# Side-chain replacements in an antibody Fv against a DUF3791 protein

The binder covers a mostly helical surface of a DUF3791 domain-containing protein from Bacillota, where charged side chains lie among aromatic and aliphatic ones. Every structure and effect described here comes from computational prediction, not measurement.

Target sequence: MSEKEEILFMQTRLIRLAAEEWKLSMDKVLSLFKQAKVLDYIEKAYGIFHCEGDEAVLQDVEEYIDSKGLKIHA

Starting Fv: VH: QVQLVQSGAEVKKPGASVKVSCKVSGYNFTDYAIHWVRQAPGKGLEWMGGFDIIEDEIIYAQKFQGRVTMTEDTSTDTAYMELSSLRSEDTAVYYCATINIGSPRNSELQPWGRGTLVTVSS VL: QSALTQPPSASGSPGQSVTISCTGTSSDVRNRLVVSWYQQHPGKAPKLMIYENSKRASGVPDRFSGSKSGNTASLTVSGLQAEDEADYYCSSVKPVGYLFVFGTGTKVTVL

A model of the two together, with the target as the first chain:
């Protein structure tokens, strides 16, 4: 599996995990991910993230969204 | 093969500033993110700051915020670290080291410069 | 910020194995993204030995191995040789803020 495919699979897994863990609709998760450019963040940080479990990656994504001044739970 | 060539040793008095240079040779300067790490005599490695490859900006360790400035001159392929308000505890070897920007899998520091000894004494 | 704690020293006889631990004080290893290991001989710059927890850098002999279990990363040097006497540092980087952290360092002595 190519690195590009691995990144895409992680991006997809994180969208679904975020909806589940944050108890948000898929549309809300995608909106947050678009505003904070989370998919780009996952791609740029993949060299780090592929060494973690998905829950740890989600925690980093939460911190990243917060660093952009966005709130997951309004 | 990429090499990092650092400026020579410096002796400074407390309160002065020092500016250490790190010239990148062998590859395009913009393919590498420069980071600065210092080591006091007999002590461990201490990260000072460098180029954040995720946010595309220079960042500083909190301990040095306000005293350190890191700059880059792409026309000479040279990075600089300037530390102001020097104290005796700033006596250390100052290293530059790189991360290859072209891959999201690169977050390790290699290669390293040979180091620049900065001695702060009255 | 977070710190990575290593034992201050470790020792072994030629041919033995030495394992160095690296533990985060604020769960850095559990939350950290990549653990790297550096070797430093006296008067020399650090040299990358292990990256991405367990991958050897180019030219590093396979008697150097890295692993991670739970919140502890480990470097094992098997078949200990005189030239392995050096200081060893672990490191990690936190992706939010892109903050590097070095471990406290371990002096390995070959007896």
């Amino acid at each position: 599996m190519s690195e590009k495919e691995e990144i895409l699979f992680m991006q997809t897994r994180l969208i679904r995990l975020a909806a589940e863990e944050w108890k948000l609709s898929m549309d809300k998760v995608l909106s947050l991910f678009k505003q904070a450019k989370v998919l780009d963040y996952i791609e740029k940080a993949y060299g780090i993230f592929h060494c973690e479990g998905d829950e740890a990656v989600l925690q980093d994504v939460e911190e990243y969204i917060d660093s952009k001044g966005l709130k997951i739970h309004a | 093969q990429v090499q990092l060539v650092q400026s020579g040793a410096e002796v400074k008095k407390p309160g002065a500033s020092v500016k250490v240079s790190c010239k990148v040779s062998g590859y395009n300067f913009t393919d590498y993110a420069i980071h600065w790490v210092r080591q006091a005599p007999g002590k461990g490695l201490e990260w000072m700051g460098g180029f954040d490859i995720i946010e595309d900006e220079i960042i500083y360790a909190q301990k040095f915020q306000g005293r350190v400035t890191m700059t880059e001159d792409t026309s000479t392929d040279t990075a600089y670290m300037e530390l102001s308000s020097l104290r005796s505890e700033d006596t250390a070897v100052y290293y530059c080291a790189t991360i290859n920007i072209g891959s999201p899998r690169n977050s390790e520091l290699q290669p390293w410069g040979r180091g620049t000894l900065v001695t702060v004494s009255s | 910020q977070s710190a990575l704690t290593q034992p201050p020293s470790a020792s072994g006889s030629p041919g033995q194995s030495v394992t160095i631990s690296c533990t985060g004080t604020s769960s850095d290893v559990r939350n950290r993204l990549v653990v790297s290991w550096y070797q430093q001989h006296p008067g020399k710059a650090p040299k990358l030995m292990i990256y991405e927890n367990s991958k050897r850098a180019s030219g590093v002999p396979d008697r150097f191995s890295g692993s991670k279990s739970g919140n502890t990363a480990s470097l094992t040097v098997s078949g200990l040789q005189a030239e392995d006497e050096a200081d060893y540092y672990c490191s990690s980087v936190k992706p939010v803020g892109y903050l590097f952290v070095f471990g406290t360092g371990t002096k390995v002595t070959v007896l």

Numbering is sequential along each chain. Binder residues are marked VH or VL, and unmarked numbered residues are the target's. Each step modifies the template, the best design so far.

## Step 1: VL N31Y

Q: What does tyrosine do at this CDR-L1 position?

A: The modelled interface hardly changes, and the template stays. VL Asn31 only grazes Glu52, and the larger ring finds no lasting contact.

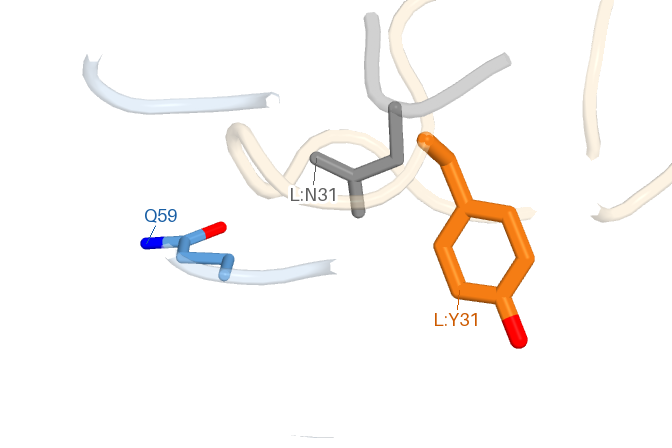
VL N31Y near Gln59, with the old side chain gray, the new one orange and target residues blue. In every panel, a dashed line is a polar contact in that particular model; some don't hold up in repeat predictions, and the text doesn't count them.

## Step 2: VL P95F

Q: How does phenylalanine fare in CDR-L3?

A: The modelled interface holds about level, so proline stays. VL Pro95 rests against Ile48, Phe49 and Asp60, whereas phenylalanine meets Ala45 and Ile48, apparently an even trade.

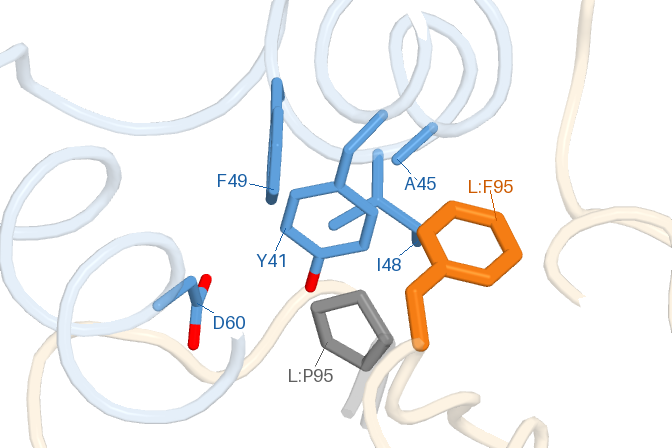
VL P95F with Ala45, Ile48, Phe49 and Asp60.

## Step 3: VH D56A and VL L33I, P95A, V96D

Q: What follows from these replacements across three loops?

A: The modelled interface deteriorates sharply, with no reliable placement of the binder. In the template, VH Asp56 pairs with Lys44, VL Pro95 covers Ile48, and VL Val96 lies against Asp60, Glu63 and Tyr64. An aspartate beside those acids may be repelled, though no replacement is tested alone.

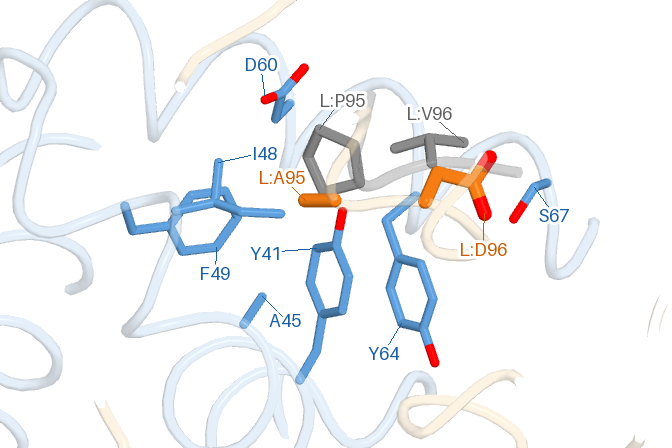
VL P95A and V96D with Ile48, Phe49, Asp60 and Tyr64.

## Step 4: VH P104L, S107Q

Q: What do larger side chains do in CDR-H3?

A: They leave the modelled interface much the same and are not kept. Leucine preserves proline's contact with Glu3 and backbone hydrogen bond to Gly47. Glutamine settles against Ile48, which serine only brushes.

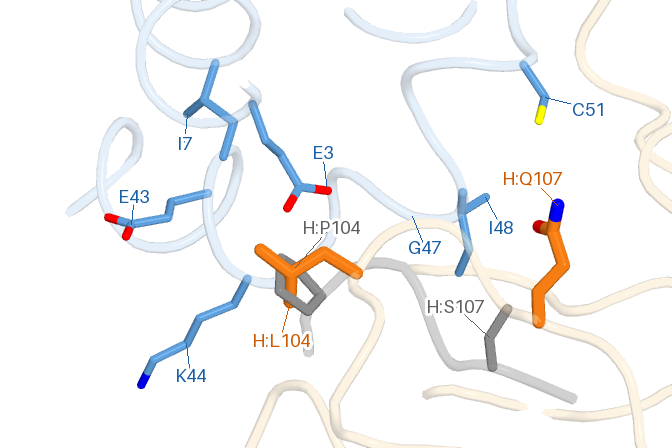
VH P104L and S107Q with Glu3, Gly47 and Ile48.

## Step 5: VH P104R and VL N53V

Q: How do arginine in CDR-H3 and valine in CDR-L2 fare?

A: The modelled interface is essentially unchanged, and neither is kept. VH Arg104 gains a salt bridge to Glu3 as VH Arg105 loses its own, perhaps cancelling the benefit. Valine gives up asparagine's faint contact with Cys51.

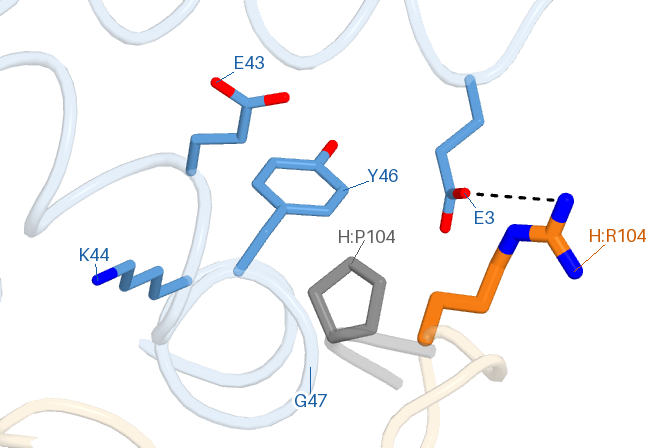
VH P104R with Glu3, Glu43 and Gly47.

## Step 6: VH R105E and VL L33I

Q: What comes of a charge reversal alongside a conservative replacement?

A: The modelled interface deteriorates. VH Arg105 lies against Tyr46 and forms salt bridges with Glu3 and Glu6, while glutamate merely skims Gly47. Neither residue at VL 33 makes steady contact, so a negative charge near the target's acids is the likelier cause.

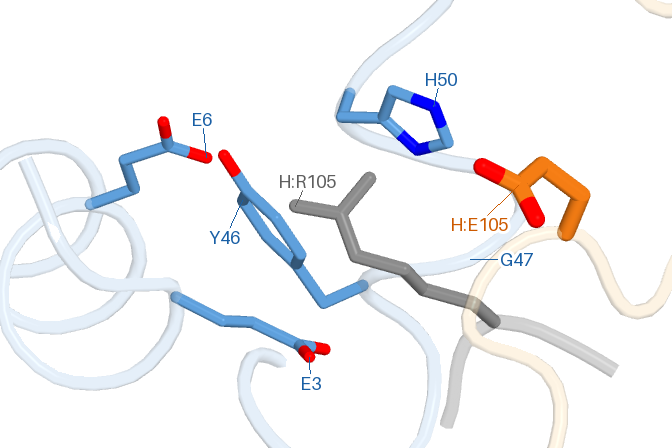
VH R105E with Glu3, Glu6, Tyr46 and Gly47.

## Step 7: VL E52S

Q: What happens with serine in CDR-L2?

A: The modelled interface deteriorates. VL Glu52 hydrogen-bonds to His50 and sits against both His50 and Cys51. Serine, probably too short, keeps only a glancing contact with Cys51.

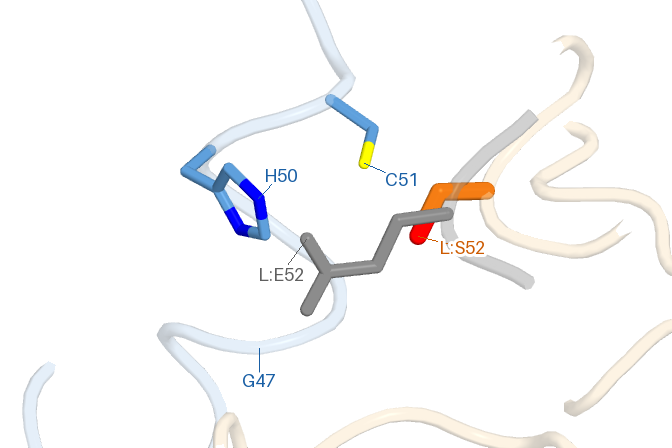
VL E52S with His50 and Cys51.

## Step 8: VL N31V, E52M

Q: How do two nonpolar replacements fare?

A: Together they make the modelled interface deteriorate. Valine makes no steady contact, and methionine reaches His50 and Cys51 without the hydrogen bond. With step 7, this suggests that glutamate's polar end matters beyond its bulk.

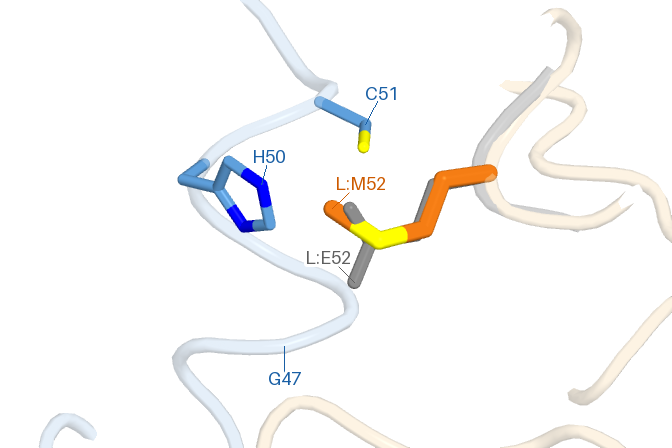
VL E52M with His50 and Cys51.

## Step 9: VH I54L and VL V34K

Q: What do leucine in CDR-H2 and lysine in CDR-L1 bring?

A: A large deterioration of the modelled interface follows, leaving the binder's position uncertain. In the template, VH Ile54 nestles against Tyr41, Lys44 and Ala45, and VL Val34 against Cys51. A long, charged lysine may fit poorly there, but leucine's different branching could also contribute.

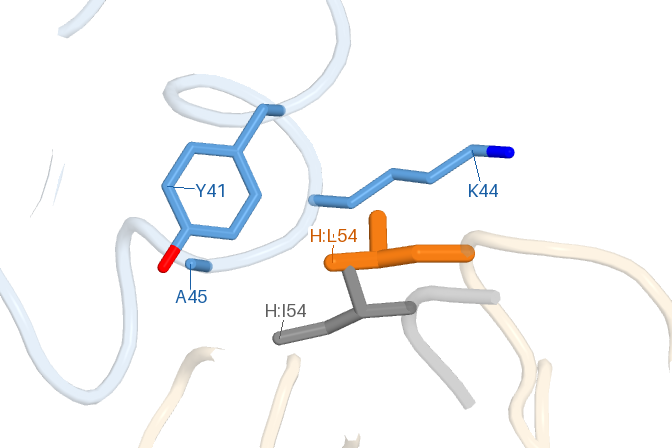
VH I54L with Tyr41, Lys44 and Ala45.

## Step 10: VH R105E and VL Y98N

Q: What if the charge reversal accompanies asparagine in CDR-L3?

A: The modelled interface deteriorates severely, and no dependable arrangement emerges. The fall exceeds that of step 6, so VL Tyr98 may matter more than its slight contact with Ile48 suggests.

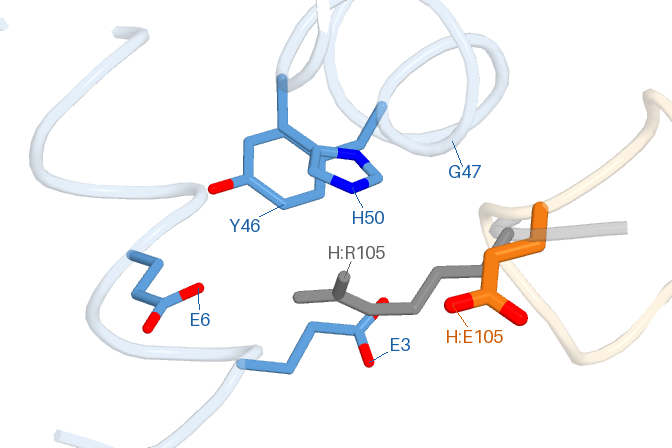
VH R105E with Glu3, Glu6 and Tyr46.

## Step 11: VH S107D and VL L33I, V34G, Y98S

Q: How does the design respond to these four replacements?

A: Its modelled interface deteriorates greatly, and the binder cannot be placed with confidence. The template's VH Ser107 and VL Tyr98 border Ile48, while VL Val34 covers Cys51. Removing bulk and adding charge may spoil this nonpolar patch, although individual effects cannot be separated.

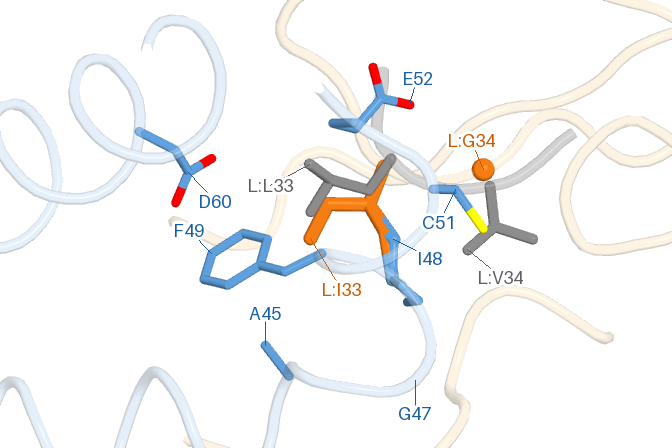
VL L33I and V34G with Ile48, Cys51 and Glu52.

## Step 12: VH R105K and VL R32K

Q: What happens when two arginines become lysines?

A: The modelled interface improves, and this design replaces the start as template. VL Arg32 only grazes Glu52, but VL Lys32 meets Ala56 and forms a salt bridge with Asp60. VH Lys105 loses arginine's contacts with Glu3, Glu6 and Tyr46, so these appear dispensable. The new bridge may explain the gain, but neither replacement is isolated.

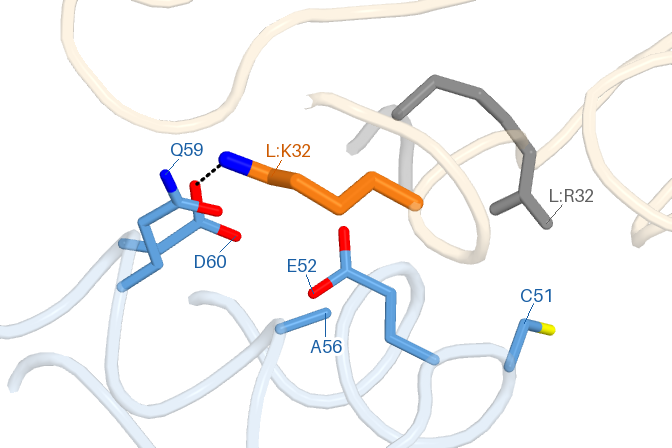
VL R32K with Glu52, Ala56 and Asp60.

## Step 13: VH N106L

Q: What does leucine do at this CDR-H3 position?

A: The modelled interface stays about level, and asparagine remains. Contact moves from Gly47 to Ala45 and Ile48, plausible partners for leucine, without a net benefit.

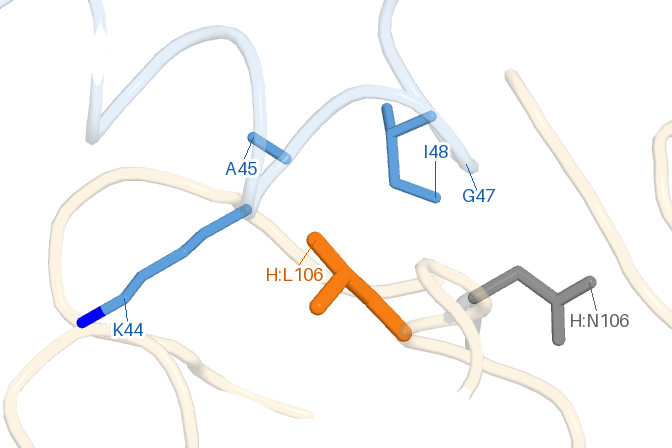
VH N106L with Ala45, Gly47 and Ile48.

## Step 14: VH P104R, Q110D and VL K32R, K94R

Q: How do three arginines and an aspartate fare?

A: The modelled interface improves, and all four enter the template. VH Arg104 pairs with Glu3, where this template's proline has no steady contact. VL Arg32 and VL Arg94 each bridge both Asp60 and Glu63, whereas each lysine reaches just one. VH 110 makes no lasting contact before or after.

Arginine's broad charged group plausibly suits clustered acids. Context seems to matter too, since VL Arg32 lacks these bridges in the starting design.

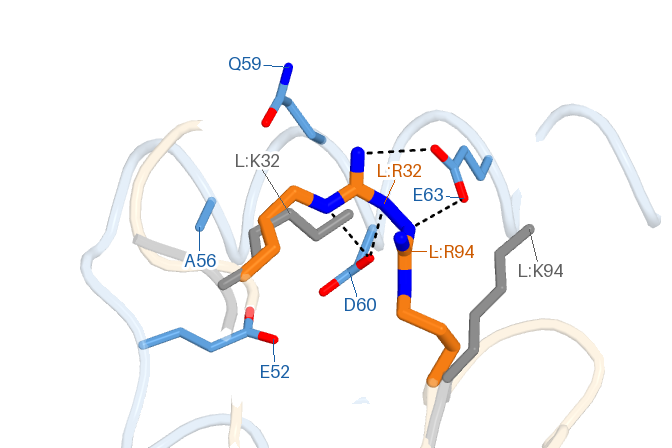
VL K32R and K94R with Ala56, Gln59, Asp60 and Glu63.

## Step 15: VH I53G, I54V

Q: What do smaller side chains do in CDR-H2?

A: With them, the modelled interface deteriorates. VH Val54 still touches Tyr41 and Ala45 but lacks isoleucine's backbone hydrogen bond to Lys44. VH 53 only brushes Lys44 either way, though glycine may loosen the loop.

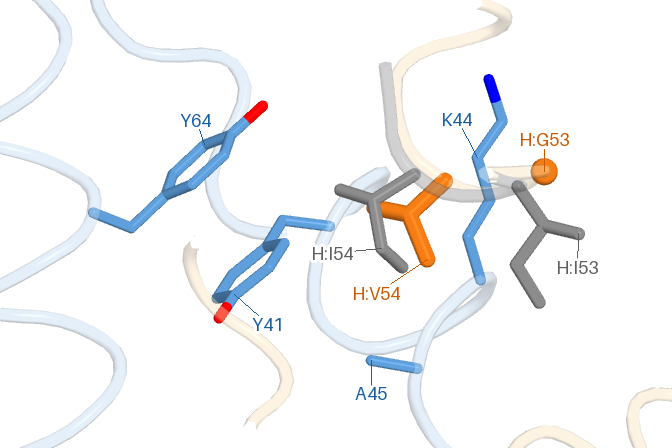
VH I53G and I54V with Tyr41, Lys44 and Ala45.

## Step 16: VL L99R

Q: What follows when leucine gives way to arginine in CDR-L3?

A: The modelled interface improves, and arginine joins the template. Neither side chain steadily touches the target. Elsewhere, VH Arg104 gains contact with Ile7 and VL Val34 with Ile48, suggesting an indirect effect whose mechanism the contacts leave open.

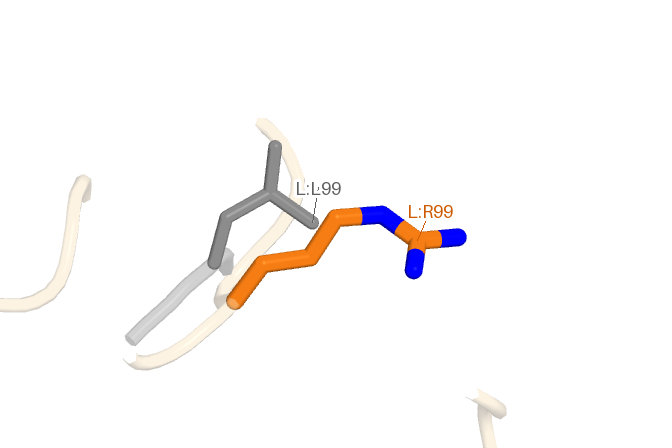
VL L99R, with no target residue close enough to draw.

## Step 17: VH N100D and VL V93L

Q: How do aspartate in CDR-H3 and leucine in CDR-L3 fare?

A: The modelled interface deteriorates. VH 100 has no steady contact in either form, and leucine meets Ile48 as valine does. However, backbone hydrogen bonds disappear between VH Ile54 and Lys44 and between VL Pro95 and Tyr41.

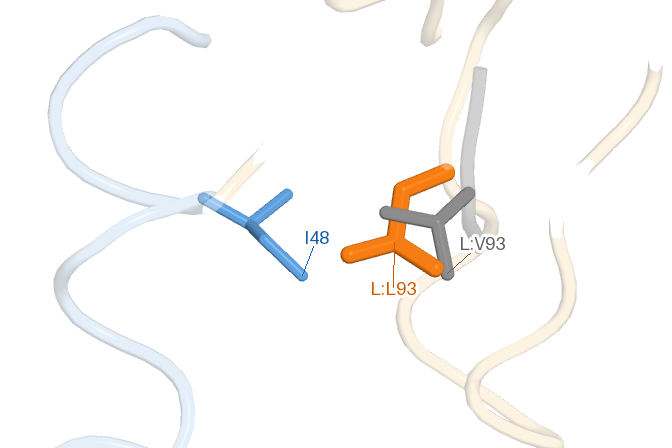
VL V93L with Ile48.

## Step 18: VL V93L

Q: What does this leucine do alone?

A: The modelled interface again deteriorates, so valine stays. Contact with Ile48 persists, but VH Ile54 loses its hydrogen bond to Lys44. VH Arg104 loses Ile7 and its bond to the Glu43 backbone, although it gains a bridge to Glu6. The extra bulk may shift how the Fv sits.

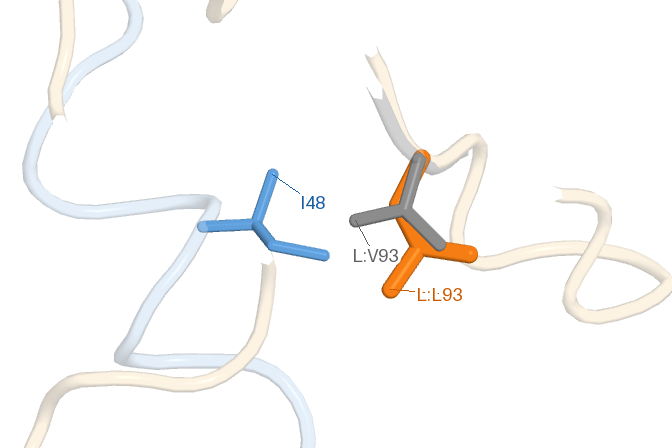
VL V93L beside Ile48.

## The resulting design

The best design is the template from step 16, whose modelled interface is confidently predicted and greatly improved over the start. It carries VH P104R, R105K and Q110D with VL K94R and L99R, while VL 32 has returned to arginine.

Final Fv: VH: QVQLVQSGAEVKKPGASVKVSCKVSGYNFTDYAIHWVRQAPGKGLEWMGGFDIIEDEIIYAQKFQGRVTMTEDTSTDTAYMELSSLRSEDTAVYYCATINIGSRKNSELDPWGRGTLVTVSS VL: QSALTQPPSASGSPGQSVTISCTGTSSDVRNRLVVSWYQQHPGKAPKLMIYENSKRASGVPDRFSGSKSGNTASLTVSGLQAEDEADYYCSSVRPVGYRFVFGTGTKVTVL

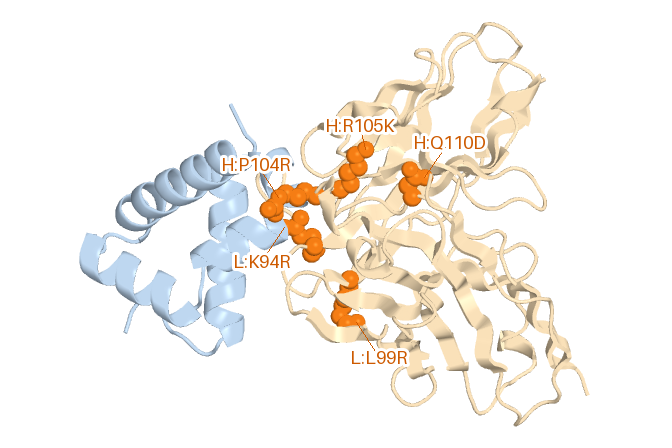
The final complex, with the target pale blue, the binder pale orange and side chains that differ from the start as orange spheres.

## What this target wants from a binder

The predictions favor positive side chains facing the target's acids: VH Arg104 at Glu3 and Glu43, VL Arg32 at Asp60 and Glu63, and VL Arg94 at Glu52 and Asp60. They also favor VL Arg99, apparently indirectly. Binder acids have specific partners, with VL Glu52 bonding to His50, VH Glu55 to Tyr64 and Lys68, and VH Asp56 to Lys44.

Around Ile48, Phe49 and Cys51, the favored design keeps compact, nonpolar VL Val34, VL Val93 and VL Pro95, together with aromatic VL Tyr98. VH Ile54 covers Tyr41 and Ala45, and VL Val96 lies against Tyr64.

The predictions disfavor leucine at VL 93 and losing the hydrogen bond to His50. Combined replacements also argue, less conclusively, against acids at VH 105 or VL 96, lysine or glycine at VL 34, and smaller residues at VH 53, VH 54 or VL 98.